Researcher: Which surface does the binder cover? The target is a bacterial DUF937 domain-containing protein, or possibly one domain of it, and the binder is a 68-residue minibinder.

Target: MQQYTGAAAAPAQSNVQDDFDQVAQSAPPSELADGLAAAFRSDKTPDFGQMAAQLFSNSSGQERAGILNTLINVAGPMILSQVLSRRTGPNAGGGLSSLIDMLTSGQQTRITPEQAEQIPAEAVQEIAAQAEKKDPSVIDQVSNFYAEHPTLVKTLGAAALSIALSKIAQRQQGS

Starting binder: SSSSELKEALREAYEELKELLETVEDPEKAAKIRSTINLVRLALESDADEETLSILIIFAHFVISVFS

Structure prediction before any mutation:
């Protein structure tokens, strides 16, 4: 009997996702938020900006807007317009160009879900890093947001699936 | 490279999870830590991309913090 098949590896991955669904649903929100903030602050994890960008990439438009609005509430909406202008240059699409103008002029200070879907993760990385430098408590605000939303569990599920598929591909080529 | 740094960070988190498992008395907590250890080990044995490694590092440290 083959105990090394990809099918045998996959059940362990689904158990982790189920376990974290149960923790996220049953734990007090403050305990989840504190755990995530500790992970963001650890000197053994990637920089907060890098981690925030990764979670942003796996978030819905509403979750993306929530995180961006949390970050620009700390760093200021001008920082977002400056980062977007620099990264997109003259190739900015009409939606992003209009957003940049409204943020710069102060006509808009909050991001909609539709606008958030157009913002590249690299811009989020820069904005998160600047927000952290200005006020490290932004890490707690982002952590509270993710404690209230299923983004972390969804992101873990995607990662677990990617690992399972990679193990199956390696087995098929290596055997 | 940043992929090599991420793998080293994940390996360090793996060792911390194993140390945590030795001290946890609650069987349900131990089972969840063990499941996390298994997933992290599989990622280290595969060609996981930087996004997957970053997510697992965050997740591993979240588990360490919550169950410490």
């Amino acid at each position: 009997m083959q105990q090394y098949t990809g099918a045998a590896a996959a059940p362990a991955q689904s158990n982790v996702q189920d376990d974290f669904d149960q923790v996220a649903q049953s734990a007090p929100p403050s305990e989840l938020a504190d755990g995530l903030a500790a992970a963001f602050r650890s000197d053994k994890t990637p920089d907060f900006g890098q981690m925030a960008a990764q979670l942003f990439s796996n978030s819905s438009g509403q979750e993306r807007a929530g995180i961006l609005n949390t970050l620009i509430n700390v760093a200021g909406p001008m920082i977002l317009s400056q980062v977007l202008s620099r990264r997109t240059g003259p190739n900015a699409g009409g939606g992003l160009s209009s957003l940049i103008d409204m943020l710069t002029s102060g006509q808009q200070t909050r991001i909609t879900p539709e606008q958030a879907e157009q913002i590249p993760a690299e811009a989020v990385q820069e904005i998160a890093a600047q927000a952290e430098k200005k006020d490290p408590s932004v890490i707690d605000q982002v952590s509270n947001f993710y404690a209230e939303h299923p983004t972390l569990v969804k992101t873990l599920g995607a990662a677990a699936l990617s690992i399972a598929l990679s193990k199956i591909a390696q087995r098929q080529q290596g055997s | 490279s940043s992929s090599s740094e991420l793998k080293e960070a994940l390996r360090e988190a793996y060792e911390e999870l194993k140390e945590l498992l030795e001290t946890v008395e609650d069987p349900e907590k131990a089972a969840k830590i063990r499941s996390t250890i298994n997933l992290v080990r599989l990622a280290l044995e595969s060609d996981a991309d930087e996004e997957t490694l970053s997510i697992l590092i965050i997740f591993a440290h979240f588990v360490i913090s919550v169950f410490s």

Modeller: It covers a largely hydrophobic face formed by several helices and a loop, with polar and charged residues around the rim. The binder's third helix supplies most of the contacts. Every structure and outcome here is a computed prediction, untested by experiment.

Researcher: What happens with K32I and S54T together? Binder Lys32, in helix 2, grazes target Gln22 and Val23, while Ser54, in helix 3, rests against target Gln54.

Modeller: The pair is predicted to boost binding greatly and becomes the current lead. Ile32 meets target Phe20 and Val23, and Thr54 adds target Met51. Both probably cover more nonpolar surface, though neither can be credited alone.

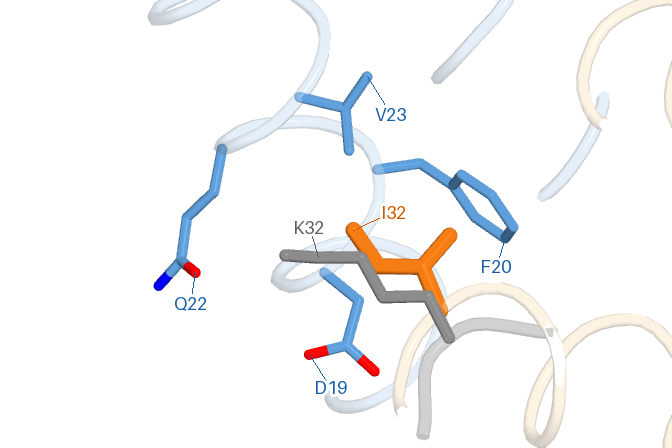
K32I near target Asp19, Phe20, Gln22 and Val23, with the old side chain gray, the new one orange and target residues blue. Only one of the repeated predictions is pictured each time, with dashes for its possible hydrogen bonds; the text goes by what most predictions agree on, which may be fewer bonds.

Researcher: On that lead, what about F59A with F62Q? In helix 3, Phe59 touches target Phe20, Leu152 and Leu156, and Phe62 touches Leu32, Gly35, Leu36 and Leu152.

Modeller: They are predicted to be very harmful, leaving no reliable placement for the binder. Losing both rings probably strips much of the hydrophobic core from the interface.

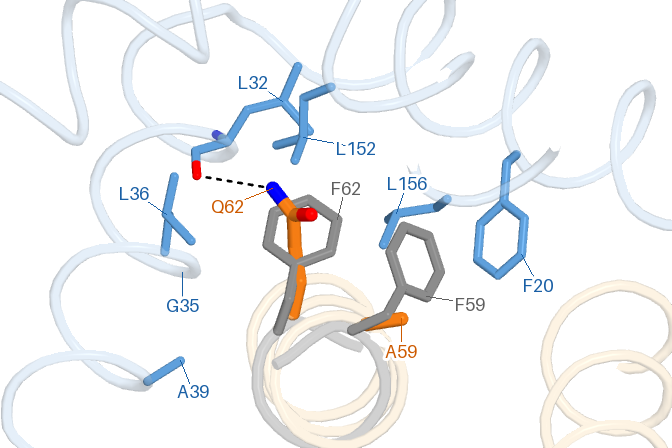
F59A and F62Q among target Phe20, Leu32, Leu36, Leu152 and Leu156.

Researcher: And I55L? Binder Ile55, on the same helix, lies against target Gln54, Thr155 and Ala159.

Modeller: It is predicted to be harmless, with no real gain, so Ile55 stays. Leucine keeps target Gln54 and shifts to Leu156, while binder Thr52 loses target Ala159. A similarly sized hydrophobic group apparently serves about as well.

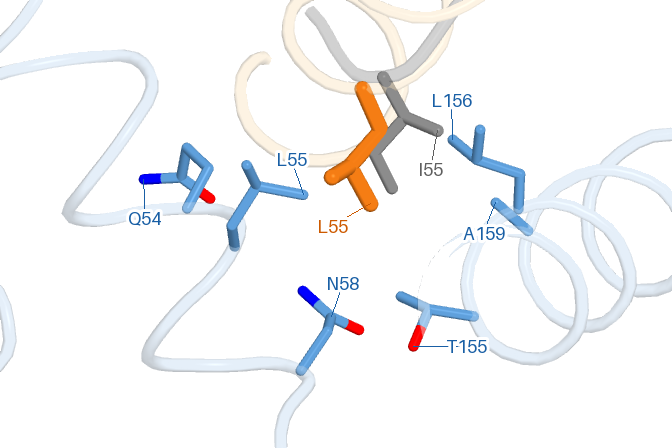
I55L near target Gln54, Thr155, Leu156 and Ala159.

Researcher: Suppose I55Y comes with S46Q? Besides Ile55, that replaces a binder loop serine that brushes target Ile163, Lys167 and Gln170.

Modeller: Predicted binding diminishes sharply, and no dependable arrangement emerges. Tyrosine may be too bulky for the space beside target Thr155 and Ala159, but the glutamine could also contribute.

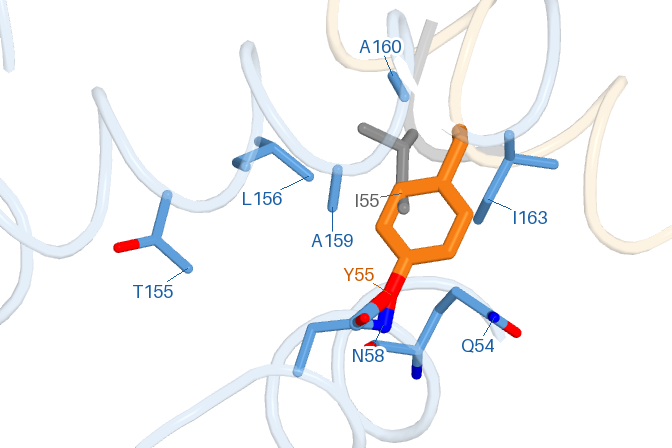
I55Y near target Gln54, Thr155, Leu156 and Ala159.

Researcher: How does E16R fare? Binder Glu16, in helix 1, forms a salt bridge with Lys44 in the target's loop.

Modeller: The reversal is predicted to be harmful. Arg16 finds no lasting partner, and binder His61 also loses target Lys44. Binder Glu12 takes up a salt bridge to that lysine, and Leu6 and Thr54 gain contacts, without making up the loss. A positive charge probably sits poorly beside Lys44.

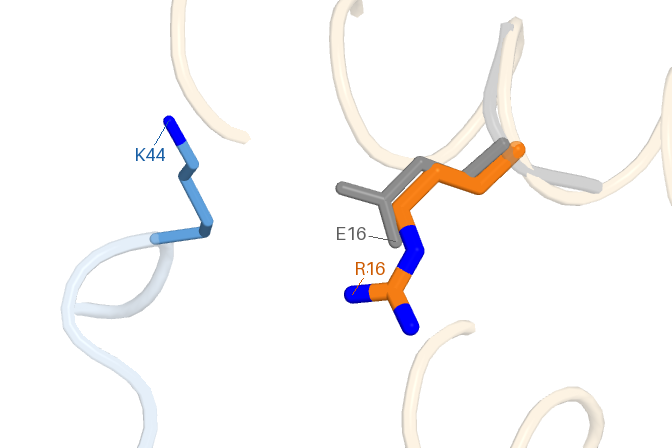
E16R beside target Lys44.

Researcher: What does I58S do? Binder Ile58, in helix 3, nestles against target Met51 and Leu55.

Modeller: It is predicted to diminish binding severely, and the binder's position becomes uncertain. A small polar serine would likely leave those greasy side chains poorly covered.

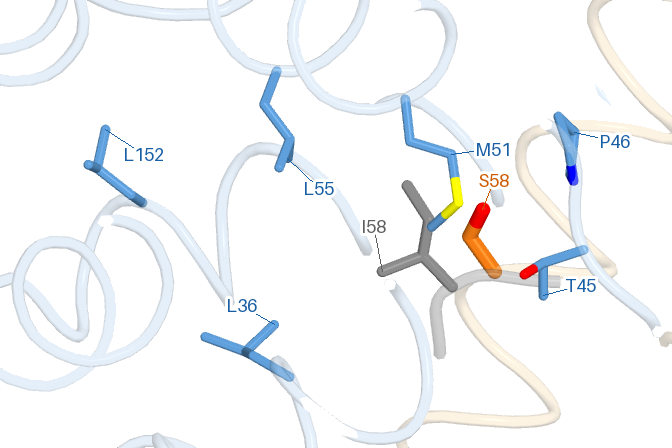
I58S near target Leu36, Met51, Leu55 and Leu152.

Researcher: And F62Y, adding a hydroxyl to the ring that meets target Leu32, Gly35, Leu36 and Leu152?

Modeller: That mutant is predicted to be harmful. Tyr62 keeps Leu32 and Gly35 and reaches Ala27, but gives up Leu36 and Leu152. Binder Leu39 also loses target Ala160 and Ile163. The hydroxyl may be hard to bury, pushing the ring out of its hydrophobic seat.

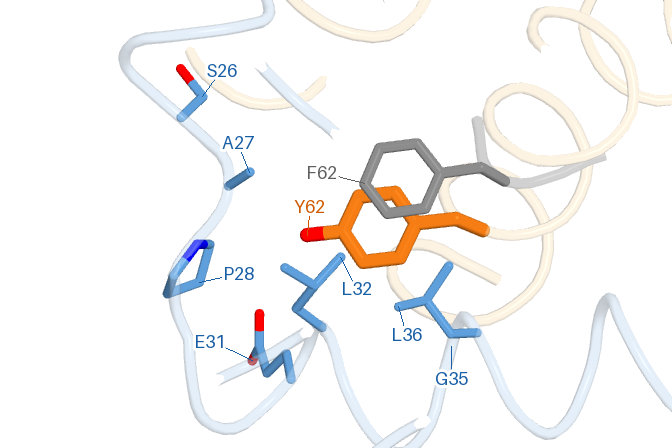
F62Y near target Ala27, Leu32, Gly35 and Leu36.

Researcher: What about V66N? Binder Val66, near the end of helix 3, only skims target Glu31 and Gly35.

Modeller: It is predicted to be very harmful. Asn66 skims the same residues, so the contacts don't explain the result.

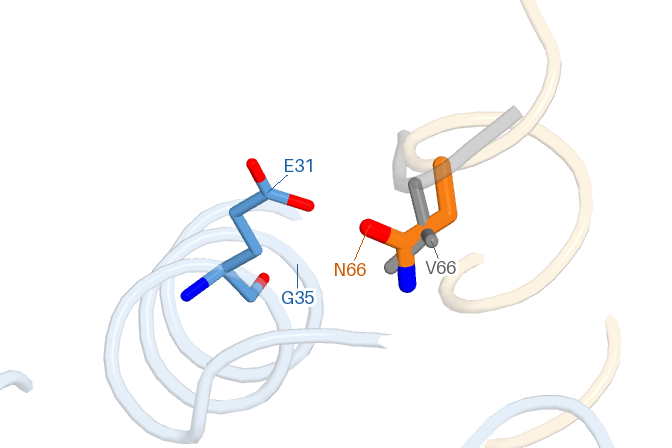
V66N beside target Glu31 and Gly35.

Researcher: And D47S? Asp47, in the binder's loop, has only glancing contact with target Ser166 and Gln170.

Modeller: Predicted binding is essentially unchanged, and the current lead stands. Serine makes the same faint contacts, suggesting that the charge matters little at this edge.

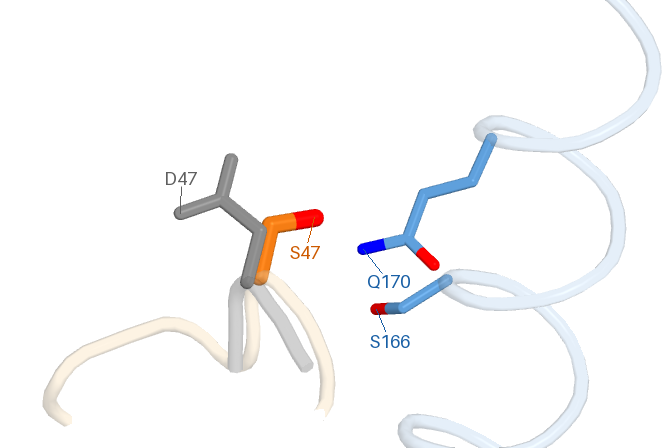
D47S beside target Ser166 and Gln170.

Researcher: How about I55M, replacing the isoleucine that touches target Gln54, Thr155 and Ala159?

Modeller: A large drop in binding is predicted. Met55 touches target Gln54, Asn58 and Leu156, and binder Thr52 loses target Ala159. The tolerated leucine causes much the same shifts, so they hardly account for the drop. Perhaps the longer, more flexible chain fits less snugly.

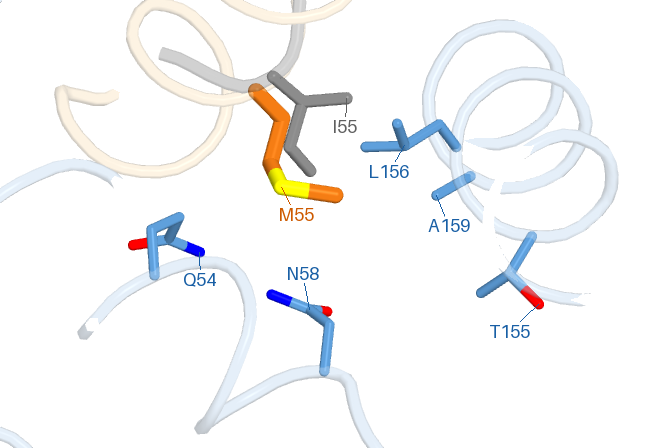
I55M near target Gln54, Asn58, Thr155, Leu156 and Ala159.

Researcher: What if S35R and F67G come together? Binder Ser35, in helix 2, hydrogen-bonds to target Asp19, and Phe67, ending helix 3, leans on target Val23.

Modeller: The combination is predicted to diminish binding. Arg35 forms a salt bridge with Asp19 and touches Asn15, while Gly67 has no stable contact. Binder Glu51 gains a hydrogen bond to target Asn58, and binder Leu42 loses target Lys167. Losing the ring may outweigh the new bridge, but the mutations can't be separated.

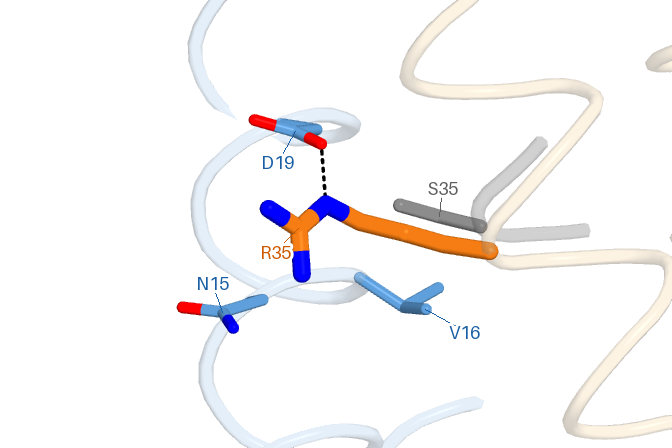
S35R near target Asn15, Val16 and Asp19.

Researcher: And L6S? Binder Leu6, early in helix 1, lightly brushes target Pro46 and Gln50.

Modeller: This is predicted to be harmful. Ser6 makes no persistent contact with the target. So faint a lost contact explains little, though leucine may also support the binder's own fold.

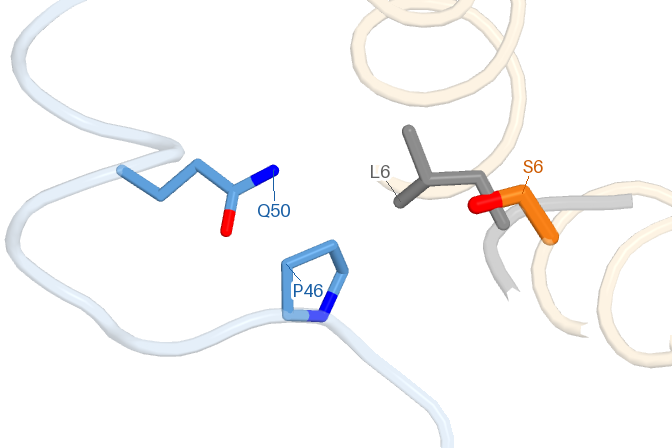
L6S near target Pro46 and Gln50.

Researcher: What does F59N do, replacing the ring between target Phe20, Leu152 and Leu156?

Modeller: Binding is predicted to diminish steeply. Asn59 still touches Phe20 and Leu156 and hydrogen-bonds to the Leu156 backbone, but loses Leu152. Binder Leu56 and Phe62 gain contacts, while binder Leu39 and Ala43 lose target Ile163, and Thr52 loses Ala159. A hydrogen bond seems a poor substitute for a buried ring.

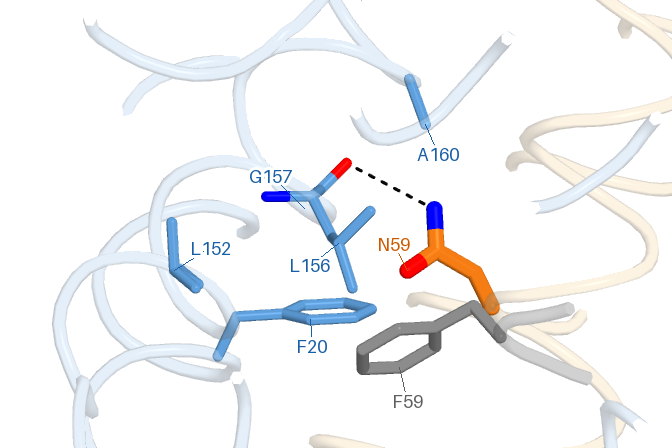
F59N near target Phe20, Leu152 and Leu156.

Researcher: And H61N? Binder His61, in helix 3, sits against target Ala39, Lys44 and Thr45.

Modeller: The prediction is that it is harmful. Asn61 retains Ala39 and Thr45 but not Lys44. Binder Ile32 gains target Gln22, while Thr52 and Ile55 lose target Ala159 and Thr155, respectively. Histidine's larger ring probably braces the target's loop better.

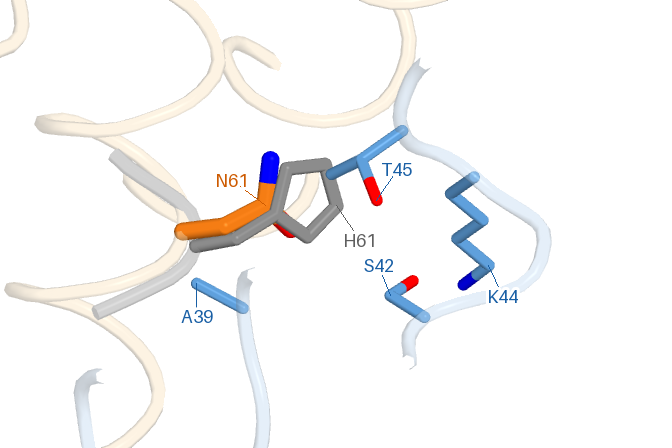
H61N near target Ala39, Ser42, Lys44 and Thr45.

Researcher: What about I55V with L56R? Ile55 meets target Gln54, Thr155 and Ala159, and its neighbour Leu56 also touches Ala159.

Modeller: Together they are predicted to be highly harmful, with no trustworthy bound structure. Arginine may force a long, charged chain against a nonpolar stretch of helix, and valine may underfill its site. Either or both could be responsible.

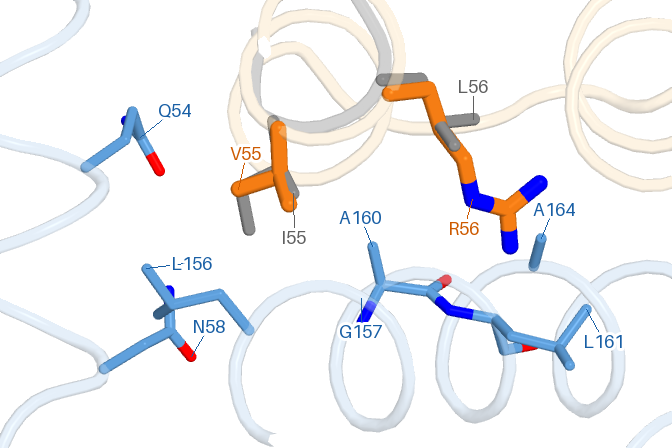
I55V and L56R near target Gln54, Leu156, Ala160 and Leu161.

Researcher: How does I58F fare, replacing the isoleucine against target Met51 and Leu55?

Modeller: It is predicted to be helpful and becomes the current lead. Phe58 keeps Met51 and reaches target Leu36, Ala39 and Phe40. Binder Thr54 gains target Pro46, although His61 loses Ala39. Taken with the serine result, this suggests a hydrophobic pocket that isoleucine only partly fills.

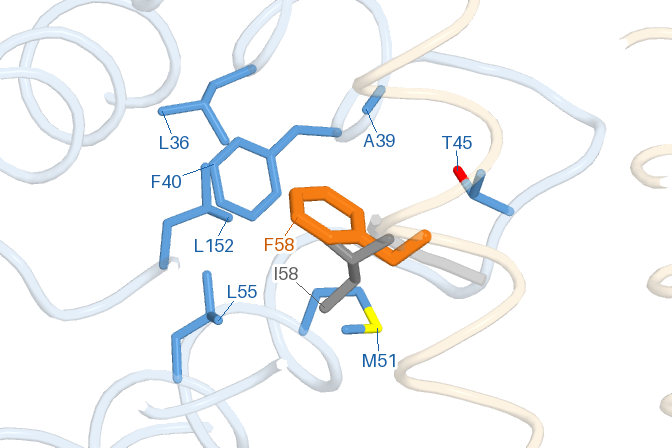
I58F among target Leu36, Ala39, Phe40, Met51 and Leu55.

Researcher: On that lead, what does A9M do? Binder Ala9, in helix 1, just grazes target Lys44.

Modeller: It is predicted to boost binding and is kept. Met9 lies against target Thr45 and Pro46, and binder His61 regains target Ala39. The longer nonpolar chain probably spans a gap to the loop that alanine leaves open.

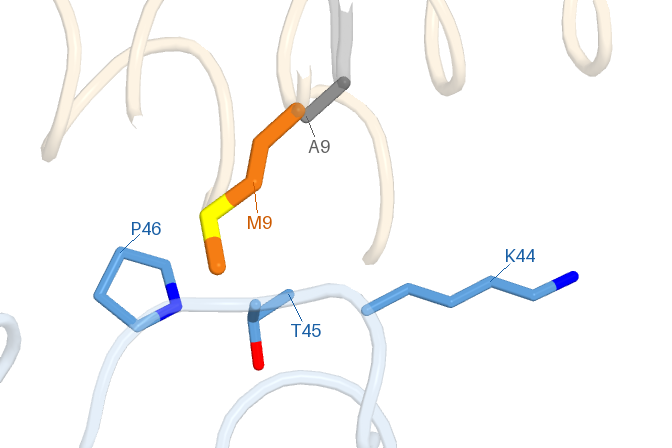
A9M beside target Lys44, Thr45 and Pro46.

Researcher: Which design comes out best overall?

Modeller: The one carrying K32I, S54T, I58F and A9M. It is predicted to bind far better than the starting design, with a confidently modelled interface.

Final binder: SSSSELKEMLREAYEELKELLETVEDPEKAAIIRSTINLVRLALESDADEETLTILIFFAHFVISVFS

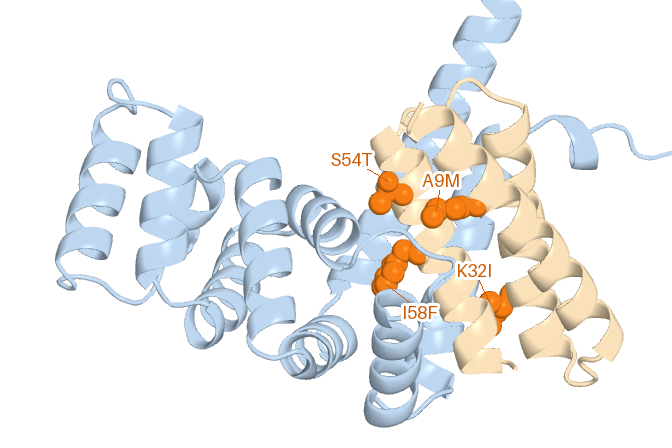
The final complex, with the target pale blue, the binder pale orange and the side chains that differ from the start as orange spheres.

Researcher: So what does this target want from a binder?

Modeller: The predictions favor a hydrophobic core supplied by helix 3, with phenylalanines at binder positions 58, 59 and 62. Phe58 fills the pocket around target Leu36, Phe40 and Met51, Phe59 meets Phe20, Leu152 and Leu156, and Phe62 covers Leu32 and Gly35. Position 55 suits isoleucine or leucine.

Around that core, they favor binder Met9, Glu16 and His61 against the target's loop from Lys44 to Pro46, offering nonpolar reach, a negative charge and a ring. Ile32 and Thr54 are favored as a pair. Binder Leu39 and Leu56 cover the target helix bearing Ile163, while position 47 tolerates either aspartate or serine.

The predictions argue against small polar residues in the core, tyrosine at 62, methionine at 55 and a positive charge at 16. They also disfavor swapping binder Leu6 or Val66 for small polar residues, however lightly those positions touch the target.